Side-chain changes in a minibinder against a DUF3806 domain-containing protein

Target, from Burkholderiales: MKTIADAVLEARALAAQREWQLPTQTTLDEAQRLLDLVSADWPAPDVQAQANGGVALEWEVGAHGWLTLIVLGQATVEHAAVIAGDEYGLTEPFADVLPGWAQELLQRLHQTEANTAPQTSPKTSAKTHKRKPTLQ

Starting design, a 77-residue minibinder: DEELLLDLRDLRYELHEDFVSAFLYFRRRAAAAGAPPDDDDEEDAREFRRAWEEFMKLKRALRAMEAAVEEEMRRRR

Here is the predicted structure of the unmutated complex.
């Protein structure tokens, strides 16, 4: 899986031959903080540098969804996502905690494929259901 | 081989940046308006979904080509 350092190496190679802006140290610090926060609870993202100097963390779960979180050194996180047919585009402040919509979108992306499929299993009885609707 | 890898990465990153920028521009404005969807909004959503599917297909193809070039470069060492 690609690290922030790997993304920087790619950006430097591209900046030497293409018109790329290298990420600032502020952007890299934001990206590392964001990566540390999401890695606590979710799979490792794909990490990409962007031509404008941004760093994106990206998840893809088949046809169910896609999420990218982007930092640019502005103390914000931009969110772009398509999950279960819904589209999300917003920006939140970011410092030292995972923003609320970033956490919500990560939950929807990594949980909803199992939960959005209709469950017609004959074993889903209406028992106590304090968790998911799979009443087992 | 190294220059080909850089060309493929540049293309994939430009594709990603362009798509995300267009997406954030259109969807952020729509979400901020807070209006309920109507027939035009549903048609726009279907067109966006198709564009997103093409974007994902192209991105996967470019990633596969990059991986193939990287593997060839590793074999030649």
């Amino acid at each position: 899986m690609k690290t922030i350092a790997d993304a920087v190496l790619e950006a430097r190679a591209l900046a030497a031959q293409r018109e790329w802006q290298l990420p600032t140290q502020t952007t890299l610090d934001e990206a590392q903080r964001l990566l540390d926060l999401v890695s606590a609870d979710w799979p490792a993202p794909d990490v990409q540098a962007q031509a404008n100097g941004g760093v994106a963390l990206e998840w893809e779960v088949g046809a169910h969804g896609w999420l990218t979180l982007i930092v640019l050194g502005q103390a914000t996180v931009e969110h772009a996502a398509v999950i279960a047919g819904d589209e999300y585009g917003l920006t939140e402040p970011f410092a030292d905690v995972l923003p609320g919509w970033a956490q919500e979108l990560l939950q929807r992306l990594h949980q909803t494929e199992a939960n959005t499929a209709p469950q017609t299993s004959p074993k889903t009885s209406a028992k106590t259901h304090k968790r998911k609707p799979t009443l087992q | 081989d190294e220059e080909l890898l850089l060309d493929l990465r540049d293309l994939r990153y430009e594709l990603h940046e362009d798509f995300v920028s267009a997406f954030l521009y259109f969807r952020r404005r729509a979400a901020a308006a807070g209006a309920p969807p109507d027939d035009d909004d549903e048609e726009d959503a279907r067109e966006f979904r198709r564009a997103w599917e093409e974007f994902m297909k192209l991105k996967r193809a470019l990633r596969a080509m990059e991986a193939a070039v990287e593997e060839e470069m590793r074999r030649r060492r």

The site spans a helical stretch of the target (Glu10, Leu14, Gln17, Arg18), the neighbouring Trp20, and strands bearing hydrophobic Trp66, Ala80 and Val82 alongside acidic Glu58, Glu60 and Glu87. The binder's first helix runs across both regions, and its second lies over the strands. All structures and binding effects here are inferred by computation, not observed. Mutations are in the binder, and each variant is built on and compared with the incumbent, the best design so far.

The first variant, p.Glu3Tyr with p.Met56Lys, is a poorer predicted binder than the start. Binder Glu3 only grazes target Gln17 and Arg18, while Met56 rests against target Glu60 and Trp66. Lysine might suit the glutamate but is a less natural partner for the indole ring. The variant has no reliable pose with which to test that idea.

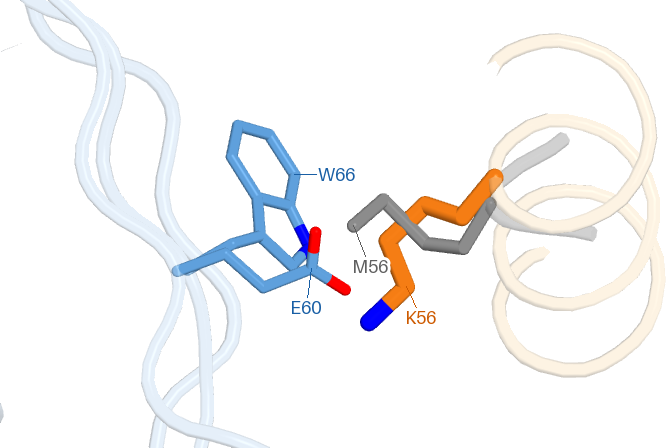
Binder p.Met56Lys beside target Glu60 and Trp66, with the old side chain gray, the new one orange and target residues blue. Each close-up shows one of several predicted models, with close polar atoms joined by dashes; the discussion ignores those that don't recur across predictions.

Combining p.Arg9Gln, p.Phe19Tyr and p.Lys59Asp gives a poorer predicted binder, with an uncertain placement. In the incumbent, Arg9 pairs with target Glu10, Phe19 leans on target Trp66, and Lys59 pairs with target Glu58. Putting aspartate opposite a glutamate is a plausible cost, though the three mutations cannot be separated.

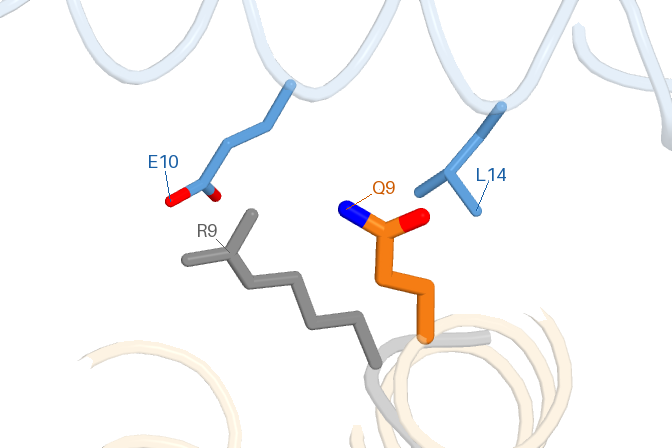
Binder p.Arg9Gln near target Glu10 and Leu14, with the variant overlaid on the earlier pose.

With p.Tyr13Pro and p.Arg28His, the design is a poorer predicted binder. Binder Tyr13 lies against target Trp20, and Arg28 just reaches target Thr91. No dependable pose emerges, but proline lacks a backbone hydrogen-bond donor and may distort the first helix.

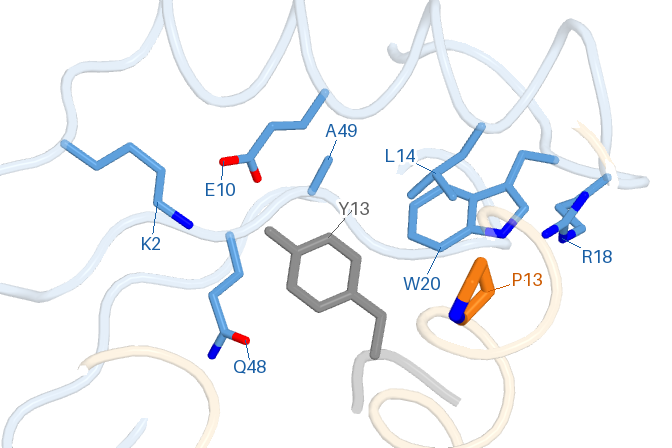
Binder p.Tyr13Pro, overlaid on the earlier pose, among target residues including Leu14, Arg18 and Trp20.

The variant carrying p.Asp7Ala, p.Phe23Ala and p.Phe48Leu is a poorer predicted binder and cannot be placed with confidence. It removes the carboxylate that pairs with target Arg18, the ring at position 23 over target Ala80, Glu87 and Tyr88, and the ring at position 48 against target Val82 and Glu87. Any of these losses could contribute.

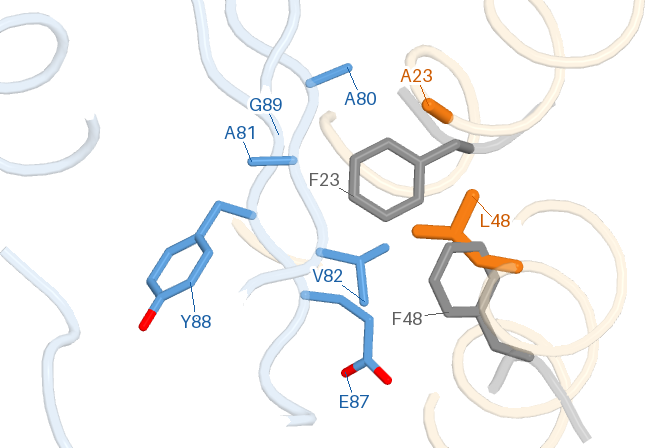
Binder p.Phe23Ala and p.Phe48Leu by target Ala80, Val82, Glu87 and Tyr88.

Pairing p.Arg9Tyr with p.Tyr13Asn yields a better predicted binder, which becomes the incumbent. Tyr9 gives up the salt bridge to target Glu10, but lies against Glu10 and Leu14 and hydrogen-bonds to target Lys2. Asn13 keeps the contact with target Trp20, adds Gln50 and Ala51, and hydrogen-bonds to the Ala51 backbone. Binder Arg12 takes over the pairing with target Glu10, and binder Glu70 pairs with target Lys2. A ring that covers leucine and a compact amide that reaches the backbone may both help.

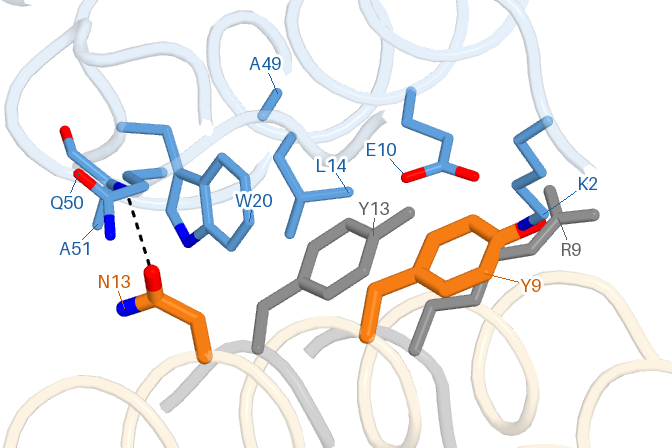
Binder p.Tyr13Asn and p.Arg9Tyr with target Lys2, Glu10, Leu14, Trp20, Gln50 and Ala51.

Adding p.Glu17Lys and p.Glu66Ile makes neither a better nor a poorer predicted binder, so the incumbent stays. Binder Glu17 brushes target Ala51 and Asn52, binder Glu66 brushes target Lys2, and neither replacement holds a contact. The pose shifts and Tyr9 loses its hydrogen bond, suggesting that this bond is dispensable.

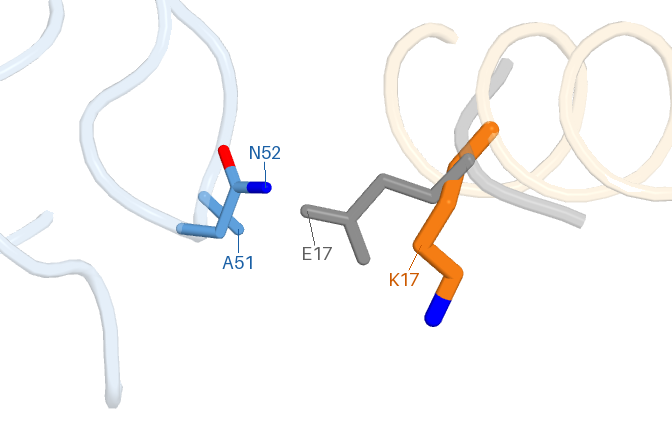
Binder p.Glu17Lys near target Ala51 and Asn52.

The mutations p.Leu6Trp and p.Asp10Trp produce a far poorer predicted binder. Leu6 nestles against target Leu14, Gln17 and Arg18, while Asp10 pairs with target Arg18 and hydrogen-bonds to Trp20. The bulky indoles may crowd this patch, although the pose is too uncertain to say.

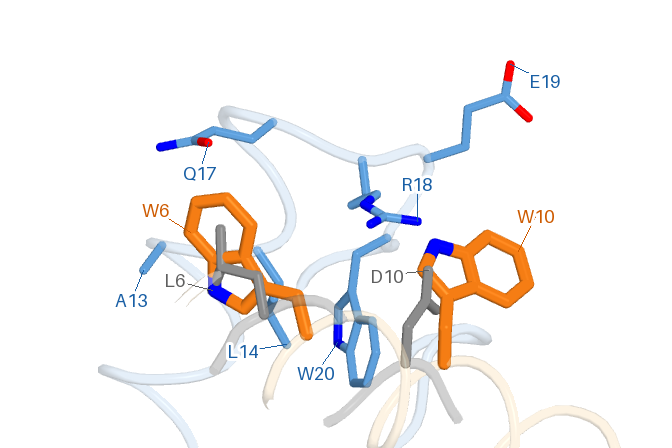
Binder p.Leu6Trp and p.Asp10Trp against target Leu14, Gln17, Arg18 and Trp20.

From p.Arg12Lys and p.Glu70Ala comes a far poorer predicted binder, lacking a trustworthy pose. Arg12 pairs with target Glu10 and hydrogen-bonds to Gln48, despite the like charge of target Lys2 nearby. Lysine keeps the charge but not the broad guanidinium group that can serve both partners. Ala70 also forfeits the salt bridge to target Lys2, so the cause may be shared.

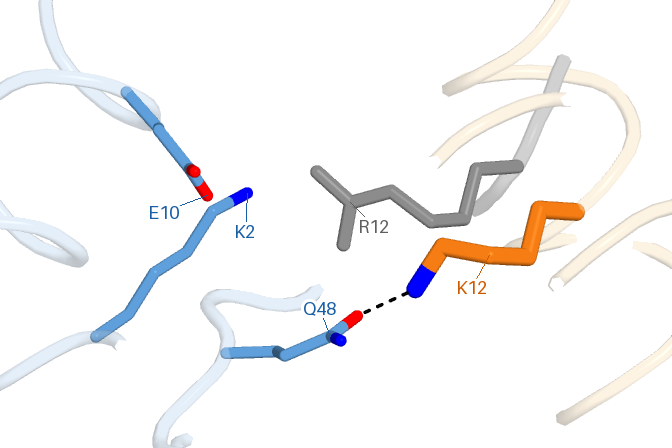
Binder p.Arg12Lys among target Lys2, Glu10 and Gln48.

A variant with p.Arg12Leu and p.Ala45Gly is a poorer predicted binder. Leu12 retains none of arginine's contacts, and Gly45 loses alanine's faint touch on target Glu87. As the pose moves, binder Trp52 gains a hydrogen bond to target Glu87, but Tyr9 leaves target Glu10 and Asn13 loses its backbone bond. Both replacements of Arg12 point toward a role for arginine, though neither is tested alone.

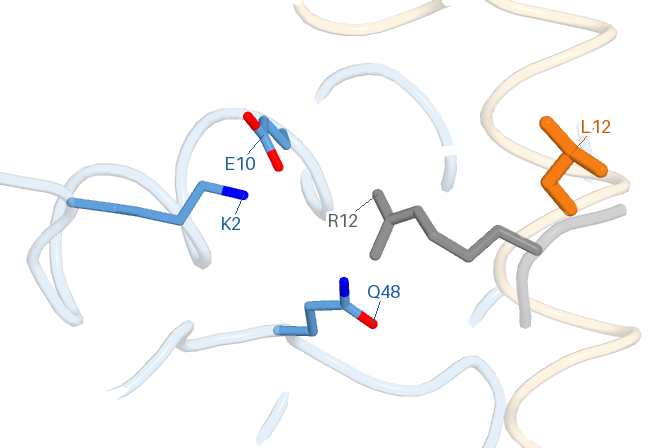
Binder p.Arg12Leu with target Lys2, Glu10 and Gln48.

Introducing p.Glu3Asp and p.Ala45Lys makes a better predicted binder, and both are carried forward. Position 3 trades a salt bridge with target Arg18 for a backbone hydrogen bond to it, while Lys45 skims target Gly85 and Asp86. In the shifted pose, binder Leu24 meets target Ala80 and Arg27 pairs with target Glu87, but Asp10 loses its salt bridge. Lysine may suit the acidic surroundings, yet the contacts offer no clear explanation.

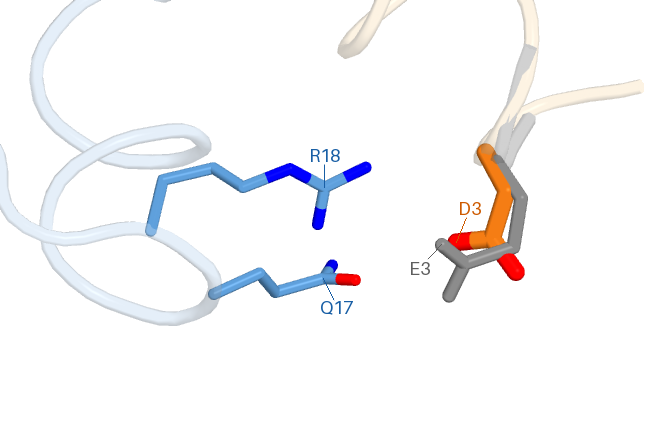
Binder p.Glu3Asp beside target Gln17 and Arg18.

With p.Asn13Thr and p.Phe55Tyr together, the result is a poorer predicted binder. Thr13 still touches target Trp20, Gln50 and Ala51 but lacks the bond to the Ala51 backbone. Tyr55 stays on target Trp66 and adds hydrogen bonds to Gln48 and Glu58. The pose changes, however, and binder Arg27 and Glu70 lose their salt bridges. New hydrogen bonds apparently need not repay what is disturbed elsewhere.

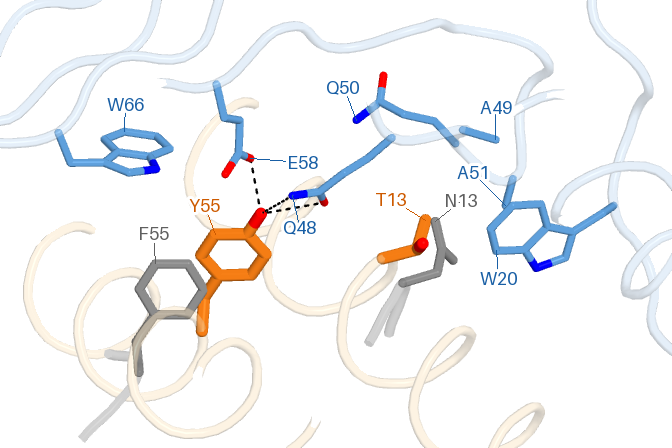
Binder p.Asn13Thr and p.Phe55Tyr with target Trp20, Gln48, Gln50, Ala51, Glu58 and Trp66.

The combination of p.Phe23Val and p.Trp52Phe is a better predicted binder and replaces the incumbent. Phe23 has no stable contact by this stage, whereas Val23 sits on target Ala80. Phe52 keeps tryptophan's contacts with target Trp66 and Val82, dropping Gly65. Binder His16, Phe26 and Lys59 gain packing against target Thr68, Glu87 and Glu60 respectively, while Leu24 leaves target Ala80 and Arg27 loses its salt bridge. Moderately smaller hydrophobic groups may let the helices settle onto the strands.

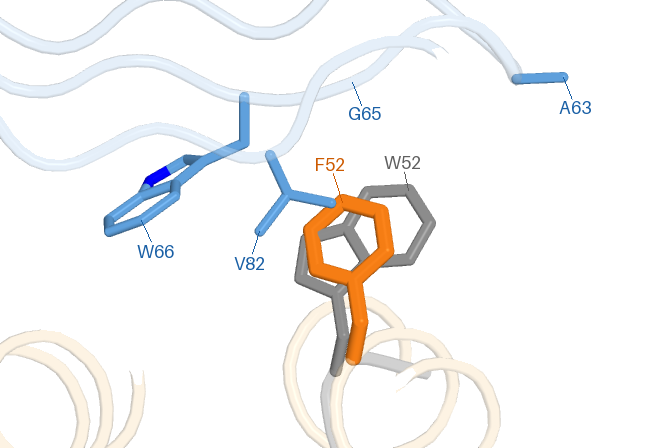
Binder p.Trp52Phe near target Gly65, Trp66 and Val82.

Applying p.Glu2Ser and p.Arg60Val leaves predicted binding about the same, and neither is kept. Binder Glu2 has only a glancing contact with target Gln17, as does Arg60 with target Glu60 and Gly62. These disappear, along with the packing of Leu6 on target Arg18, at no evident cost.

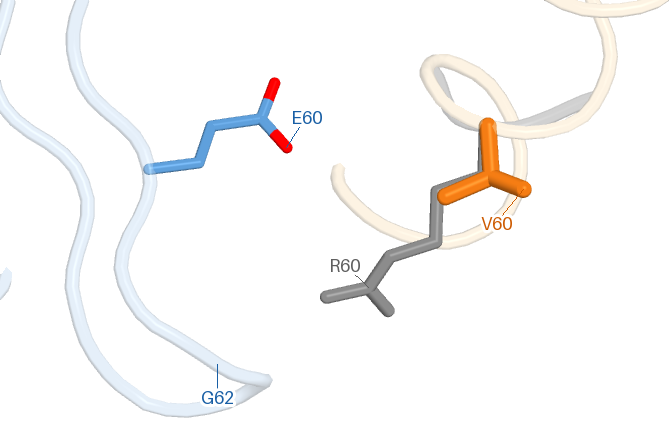
Binder p.Arg60Val near target Glu60 and Gly62.

Together, p.Phe26Tyr, p.Arg27Gln and p.Ala35Gly give a better predicted binder, the new incumbent. Gln27 preserves arginine's packing on target Tyr88 and Gly89 and adds a hydrogen bond to the Gly89 backbone. Tyr26 touches target Glu87 more lightly than phenylalanine does, and loop position 35 remains out of contact. An amide meeting a strand backbone is a plausible gain, though not an isolated one. Binder Glu70 loses its pairing with target Lys2, so that bridge seems inessential.

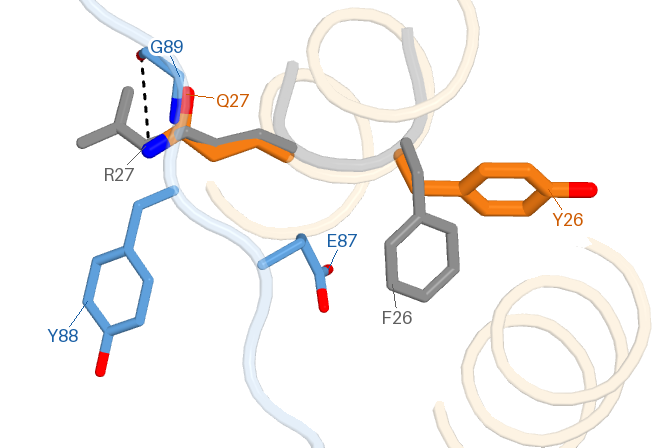
Binder p.Arg27Gln and p.Phe26Tyr along target Glu87, Tyr88 and Gly89.

The set p.Ala31Arg, p.Arg49His and p.Met56Leu makes a far poorer predicted binder. Positions 31 and 49 previously hold no contact; now Arg31 grazes target Leu90, and His49 lies against target Gly85 and Glu87, hydrogen-bonding to the latter. Leu56 largely loses methionine's packing on target Glu60. In the altered pose Asp10 regains its bridge to target Arg18, but binder Lys59 loses its packing on target Glu60 and Arg63 its salt bridge there. Loosening around that glutamate may outweigh the gains.

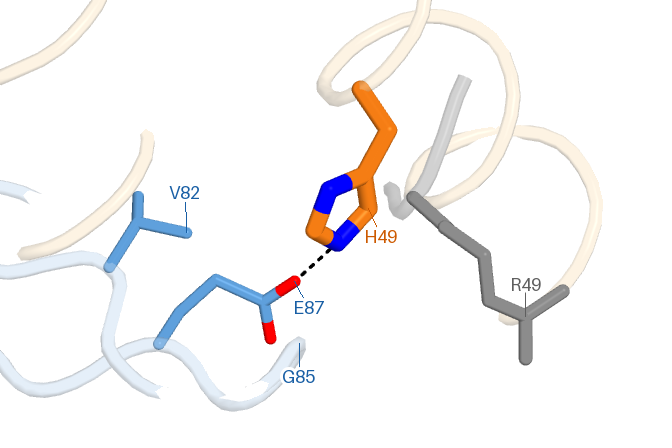
Binder p.Arg49His by target Val82, Gly85 and Glu87.

A variant bearing p.Asp10Val and p.Ala31Arg is a comparable predicted binder and is not adopted. Val10 exchanges a hydrogen bond to target Trp20 for packing on Arg18 and Trp20, Asn13 loses packing on target Gln50 and Ala51, and Arg31 makes no lasting contact. Position 10 thus seems not to need a charge. Arg31 is tolerated here, which shifts suspicion for the preceding result toward His49 or Leu56.

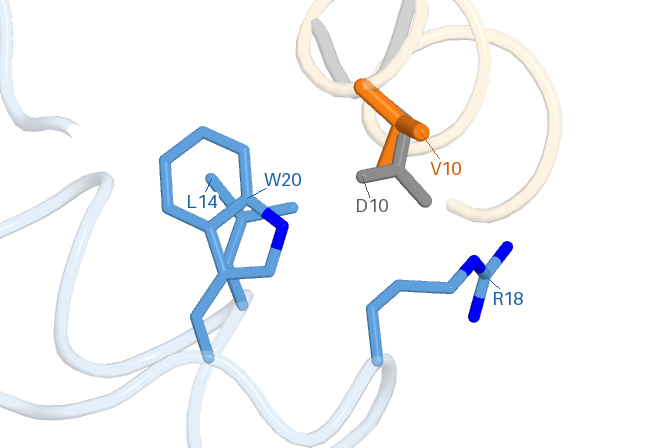
Binder p.Asp10Val with target Leu14, Arg18 and Trp20.

The overall best is a far better predicted binder than the start and has a confidently modelled interface. It carries p.Glu3Asp, p.Arg9Tyr, p.Tyr13Asn, p.Phe23Val, p.Phe26Tyr, p.Arg27Gln, p.Ala35Gly, p.Ala45Lys and p.Trp52Phe.

Final design: DEDLLLDLYDLRNELHEDFVSAVLYYQRRAAAAGGPPDDDDEEDKREFRRAFEEFMKLKRALRAMEAAVEEEMRRRR

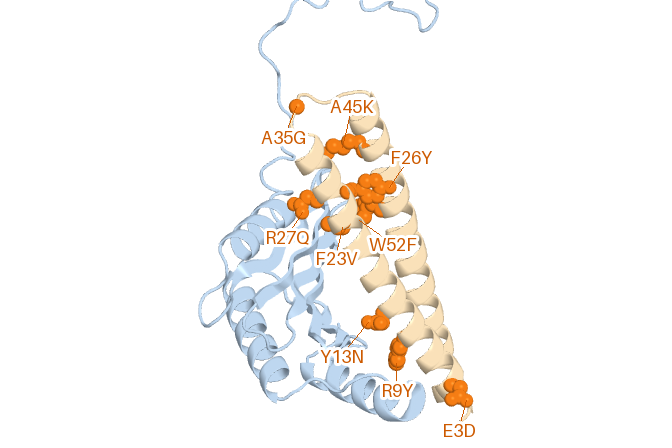
The final complex, with the target pale blue, the binder pale orange and side chains that differ from the start as orange spheres.

Along the target's helix, the predictions favor acidic binder residues at 3 and 7 facing target Arg18, leucine at 6 and tyrosine at 9 over target Leu14, a small side chain at 10, and arginine at 12 between target Glu10 and Gln48. They favor amides at 13 and 27 that reach the target backbone at Ala51 and Gly89. Over the strands, the preferred design sets His16 on target Thr68 and Ile70, valines at 20 and 23 on target Ala80, and phenylalanines at 19, 48, 52 and 55 around target Trp66 and Val82. Binder Met56, Lys59 and Arg63 meet target Glu60, with Lys59 also pairing with target Glu58.

The predictions weigh against proline within the first helix, paired tryptophans at 6 and 10, an acid at 59, and replacing Arg12 or Met56. Since every variant changes more than one residue, these preferences are inferences from combinations.